Scientist: The target is a bacterial protein with a LysR-type helix-turn-helix domain. Its site is mostly helical, with a hydrophobic patch bordered by charged side chains. The binder is a 70-residue minibinder.

Target sequence: MDIDIRIMLRDQDGESFMGIGLMWLLAGIDKHRSISRAAREMDLSYPKALRMIKNVESGLGHAVVVRRKGGSEHGGAELTAFGQDFLRRYDRMQQRIKRFAVDAFKKAFAKPLADSDSD

Starting binder: MELDEKFLEWVRAKAEERGIESNSEAYLALPDFVREYAAEVKGEPEVNFADIMTFMYDFRRRYPGRRFFR

Colleague: The structures and binding effects discussed here are all computed, and none is measured. Each mutant is compared with the parent, the best design so far.

Scientist: What do Leu28Val in the binder's helix 2 and Met53Leu in helix 3 do?

Colleague: They give a predicted gain and are kept. Val28 still rests on target Lys98 and Arg99. Position 53 keeps target Ala27 but trades Trp24 and Asp91 for Met23 and Leu87, more uniformly hydrophobic partners that may suit leucine.

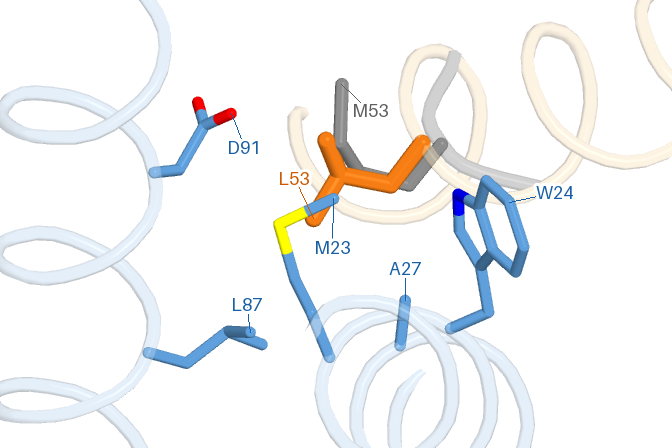
Met53Leu near target Met23, Ala27 and Leu87, with the old side chain gray, the new one orange and target residues blue. Only one of the repeated predictions is pictured each time, with dashes for its possible hydrogen bonds; a bond that most other predictions lack is treated as absent in the text.

Scientist: And Asn23His and Val28Ile in helix 2, with Thr54Ser in helix 3?

Colleague: That is a predicted loss, with no reliable bound arrangement to explain it. Serine lacks a methyl group that may help Thr54 pack against target Ala27 and Lys31.

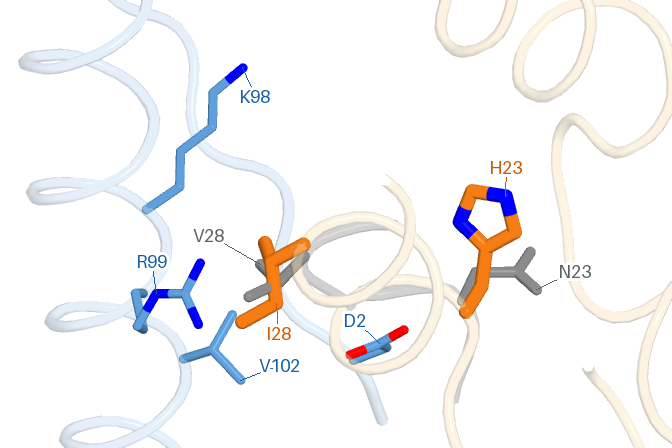
Val28Ile and Asn23His with target Asp2, Lys98, Arg99 and Val102.

Scientist: What about Leu3Val in a loop, plus Ala50Ser and Met56Glu in helix 3?

Colleague: A predicted gain makes this the parent. Ser50 keeps alanine's contacts with target Asp30 and Lys31, reaches Ala27 and hydrogen-bonds to Asp30. That hydroxyl plausibly helps, since positions 3 and 56 make no lasting contact, although binder Arg61 loses its salt bridge to target Asp43.

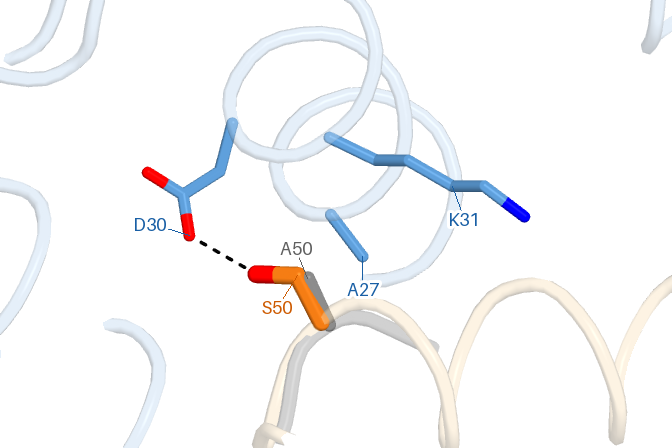
Ala50Ser beside target Ala27, Asp30 and Lys31.

Scientist: How do Ser24Tyr and Glu25Val fare with Phe49Tyr?

Colleague: They bring a predicted loss. In helix 2, Ser24's hydrogen bonds to target Asp2 disappear, as does Glu25's salt bridge to target Lys106. Tyr49 in helix 3 adds a hydrogen bond to target Asp91, apparently too little to compensate.

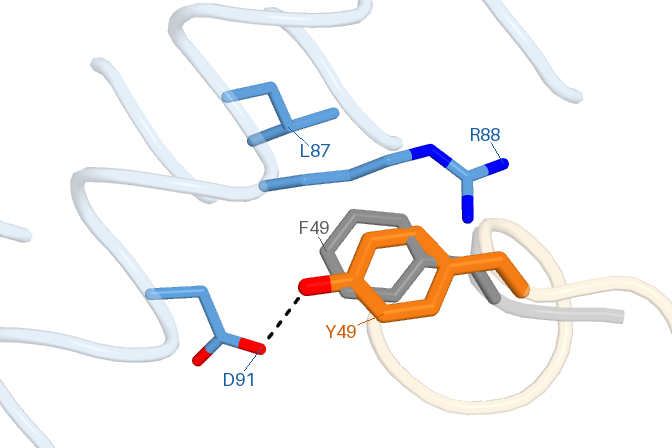
Phe49Tyr with target Leu87, Arg88 and Asp91.

Scientist: Suppose we take Ser24Trp and Val28Thr.

Colleague: The prediction is a loss. Trp24 spreads over target Ile3, Asp4, Ile5, Lys98 and Val102 but gives up serine's side-chain hydrogen bond to Asp2. The more polar Thr28 leaves target Val102. Broader contact alone seems insufficient.

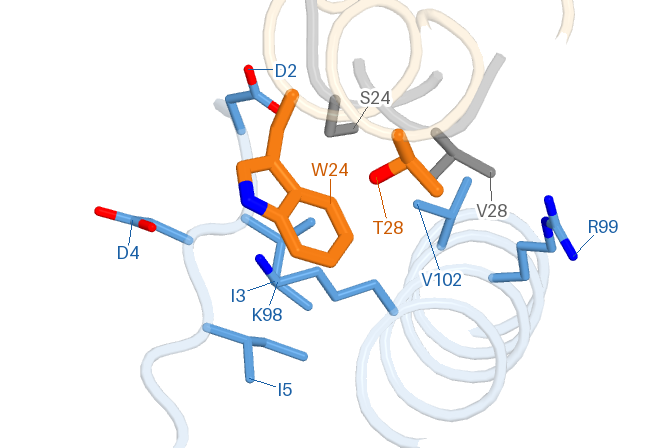
Ser24Trp and Val28Thr near target Asp2, Ile3, Lys98 and Val102.

Scientist: What of Ser22Phe, in the loop before helix 2, with Glu25Asp and Val28Ala?

Colleague: Together they make a predicted loss. Phe22 gains packing on target Asp2, Phe105 and Lys106, and Asp25 preserves the salt bridge. Ala28, however, holds only target Arg99, so it may be too small.

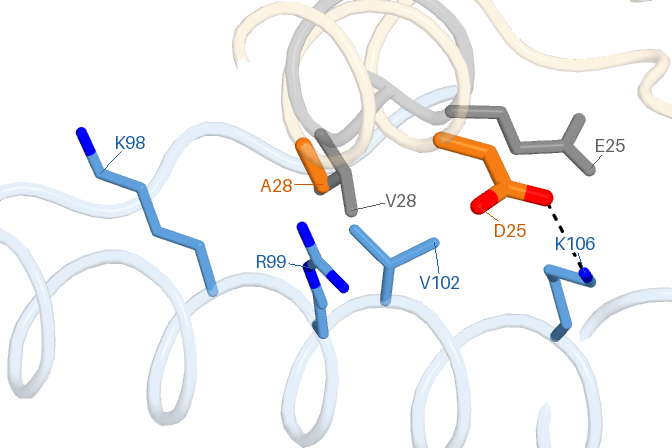
Val28Ala and Glu25Asp with target Lys98, Arg99, Val102 and Lys106.

Scientist: And Val28His, Phe49Leu and Leu53Ala?

Colleague: The predicted loss is large, and the binder has no dependable placement. Three hydrophobic contacts change at once, including Leu53's with target Met23, Ala27 and Leu87, so none can be singled out.

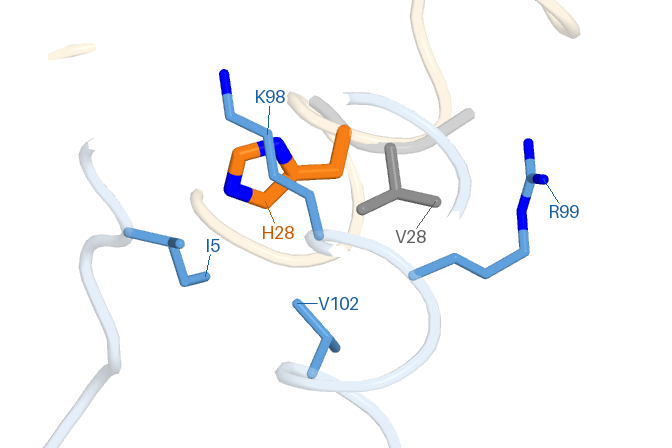
Val28His near target Lys98, Arg99 and Val102.

Scientist: What happens with Asn23His, Leu53Ile and, in helix 3, Arg61Leu?

Colleague: A loss is predicted. The binder shifts, Ile53 exchanges target Met23 for Asp91, and Leu61 gives up a marginal contact with target Glu41. His23, like asparagine, only grazes target Asp2. Isoleucine's branching near the backbone may fit less well.

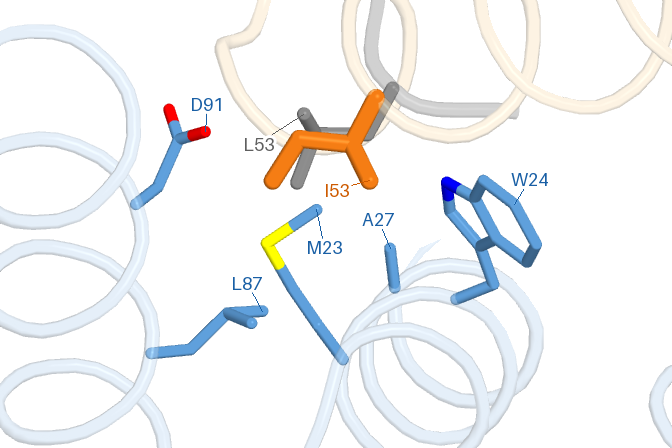
Leu53Ile among target Met23, Ala27, Leu87 and Asp91.

Scientist: How about Ser24Tyr with Tyr57Ser?

Colleague: This pair produces a large predicted loss, with no trustworthy model of the complex. In the parent, Tyr57 in helix 3 covers target Trp24 and Met42, which serine is probably too short to do. Ser24's hydroxyl is displaced too.

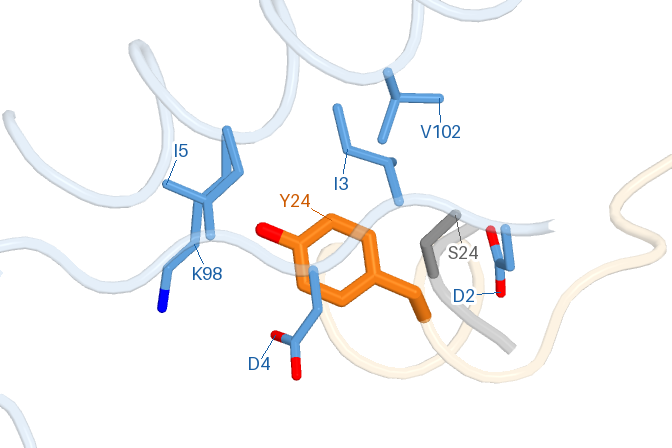
Ser24Tyr near target Asp2, Ile3, Lys98 and Val102.

Scientist: Then Ser22Gly, Val28Met and Arg61Gln?

Colleague: They come out as a predicted loss. Met28 retains target Lys98 but loses Arg99 and Val102, suggesting that compact valine fits better. Positions 22 and 61 had little contact to lose.

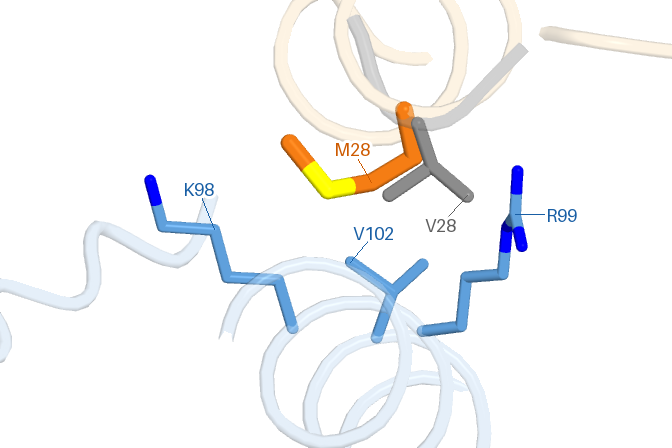
Val28Met with target Lys98, Arg99 and Val102.

Scientist: What does Asn23Leu do alone?

Colleague: It earns a predicted gain and is carried forward. Where asparagine brushed target Asp2, Leu23 hydrogen-bonds to it through the backbone, and binder Ser24 now packs on target Ile3. Leucine favors helices, so it may act by settling this end of helix 2.

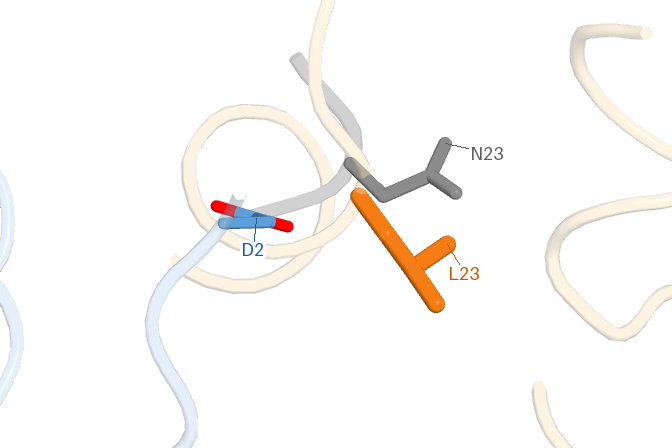
Asn23Leu beside target Asp2.

Scientist: And Leu23Phe, Phe49Tyr and Leu53Ile?

Colleague: Here the models give a loss. Phe23 loses the backbone bond to target Asp2, and Ser24 leaves target Ile3. Tyr49 bonds to the backbone of target Arg88 and Ile53 touches more residues, but binder Glu56 sits near target Asp91, where like charges may repel.

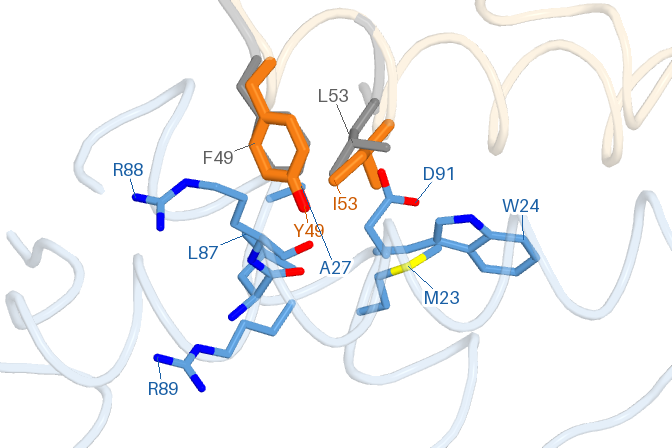
Leu53Ile and Phe49Tyr near target Met23, Trp24, Leu87, Arg88 and Asp91.

Scientist: What follows from Pro31Ala in helix 2, with Leu53Val and Arg60Lys in helix 3?

Colleague: Predicted binding is about unchanged, so the parent stays. Val53 keeps only target Ala27, Lys60 leaves target Trp24, and position 31 still skims target Gln95. The contacts don't explain why this costs so little.

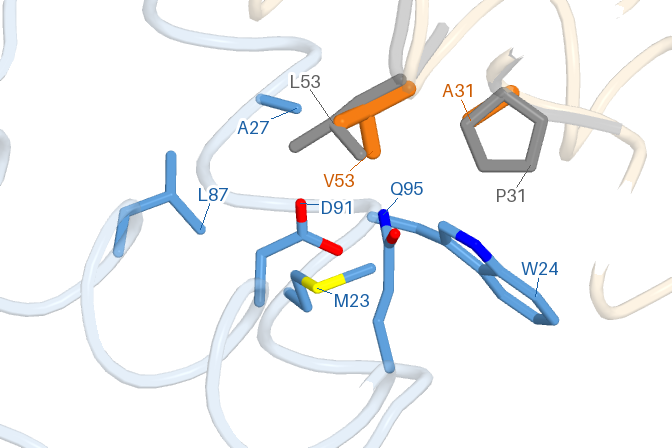
Leu53Val and Pro31Ala with target Met23, Ala27, Leu87 and Gln95.

Scientist: Consider Asn48Ser in a loop, with Phe49Leu and Asp58Arg in helix 3.

Colleague: The result is a predicted gain, and all three stay. Leu49 packs on target Leu87, Arg88 and Asp91 as phenylalanine did, so a ring seems unnecessary. Positions 48 and 58 make no persistent contact. New backbone hydrogen bonds involve target Lys31 and Met42, but the cause is unclear.

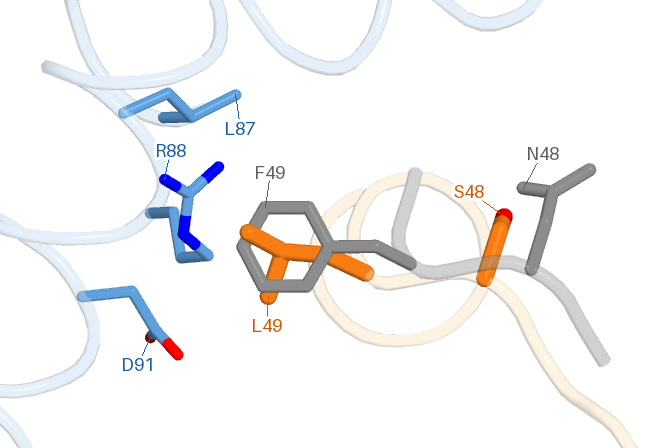
Phe49Leu and Asn48Ser with target Leu87, Arg88 and Asp91.

Scientist: What about Val34Ile in helix 2, Thr54Val and Arg61Lys?

Colleague: These become the parent through a predicted gain. Val54 packs on target Ala27 and Lys31 without threonine's hydrogen bond. Lys61 keeps the salt bridge to target Asp43, present again in the parent, and bonds to the backbone of Glu41, which now also pairs with binder Arg58. Ile34 stays off the interface. Better charge pairing may contribute.

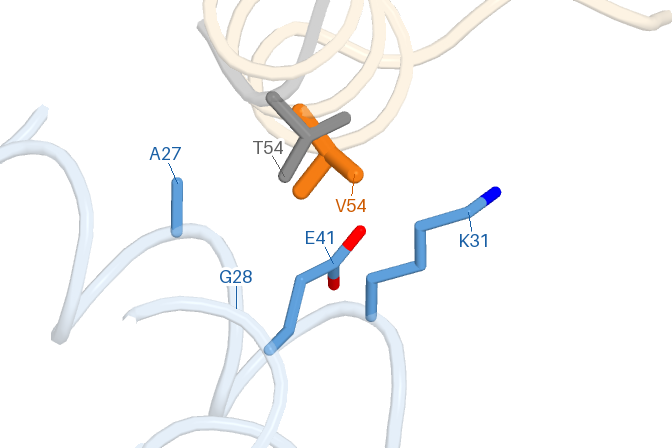
Thr54Val near target Ala27, Gly28, Lys31 and Glu41.

Scientist: And Glu25Ala, Leu53Glu and Val54Ala?

Colleague: A large loss is predicted. Glu53 puts a charge in the hydrophobic patch, near target Asp91, and loses Trp24, Ala27 and Leu87. Ala54 hardly reaches its partners, and Ala25 cannot pair with target Lys106. All three probably hurt.

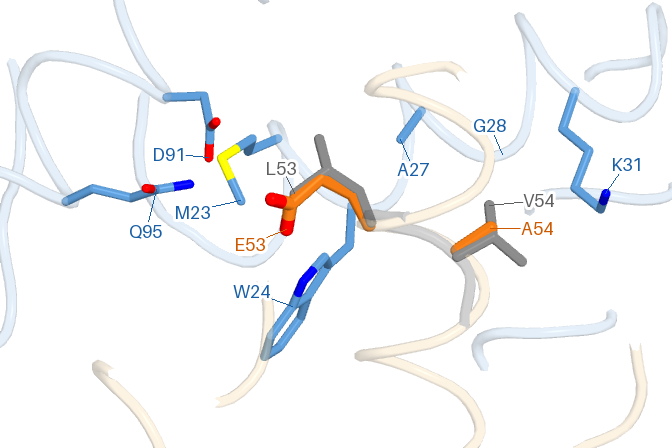
Leu53Glu and Val54Ala near target Met23, Trp24, Ala27, Lys31 and Asp91.

Scientist: How do Leu23Asn, Leu49Asp and Asp51Thr compare?

Colleague: They amount to a predicted loss. Asn23 loses the backbone bond to target Asp2, and charged Asp49 abandons target Leu87, Arg88 and Asp91. In helix 3, Thr51 reduces a salt bridge with target Lys31 to a hydrogen bond.

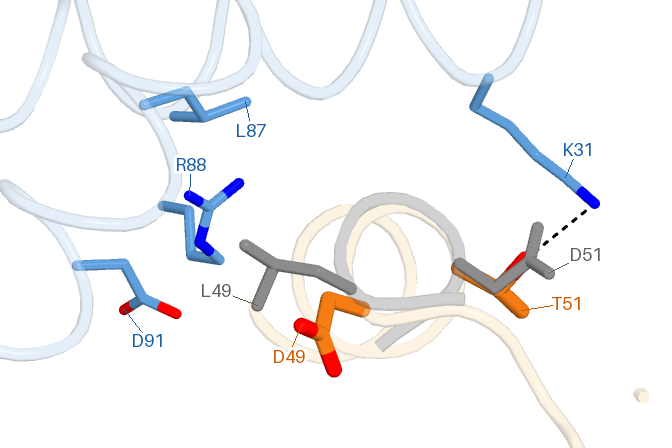
Leu49Asp and Asp51Thr with target Lys31, Leu87, Arg88 and Asp91.

Scientist: What about Ala29Ser in helix 2, Glu46Asp in a loop and Asp51Glu?

Colleague: Predicted binding holds roughly level, and the parent remains. Positions 29 and 46 lie off the interface. Glu51 scarcely meets target Lys31, suggesting that salt bridge is dispensable.

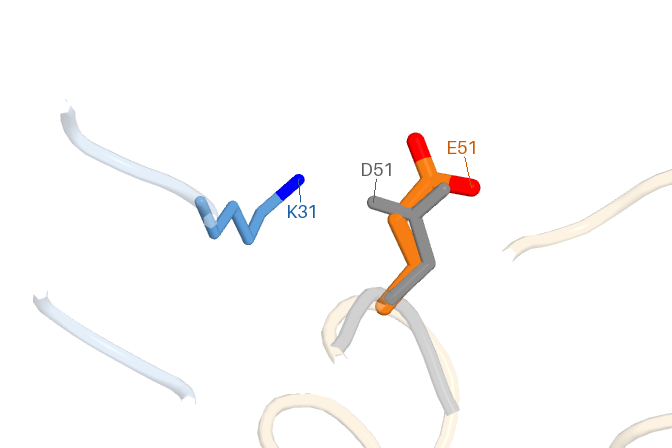
Asp51Glu beside target Lys31.

Scientist: Which design is best overall?

Colleague: The one completed by Val34Ile, Thr54Val and Arg61Lys, with a large predicted gain over the start and a confidently modelled interface.

Its sequence: MEVDEKFLEWVRAKAEERGIESLSEAYVALPDFIREYAAEVKGEPEVSLSDILVFEYRFRKRYPGRRFFR

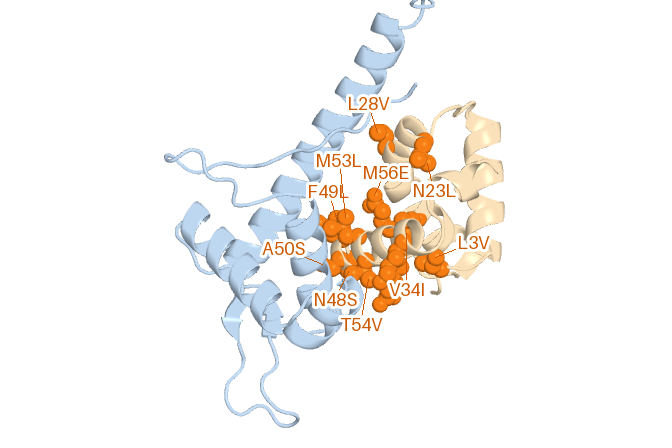
The final complex, with the target pale blue, the binder pale orange and side chains that differ from the start as orange spheres.

Scientist: So what does this target want from a binder?

Colleague: The predictions favor a hydrophobic face on helix 3: Leu49 against target Leu87, Leu53 against Met23, Trp24, Ala27 and Leu87, Val54 against Ala27, and aromatic Tyr57 over Trp24 and Met42. Around it, they favor binder Ser50 bonding to target Asp30, and positive side chains at 58 and 61 facing target Glu41 and Asp43.

On helix 2, they favor Leu23 and small, polar Ser24 at target Asp2, an acid at 25 for target Lys106, and compact Val28 against target Lys98, Arg99 and Val102. They disfavor acids at binder positions 49 and 53, aromatics at 24, other side chains tried in place of Val28, and very small ones at 53, 54 or 57. Only Asn23Leu is assessed alone, so the other preferences are inferred from combined replacements.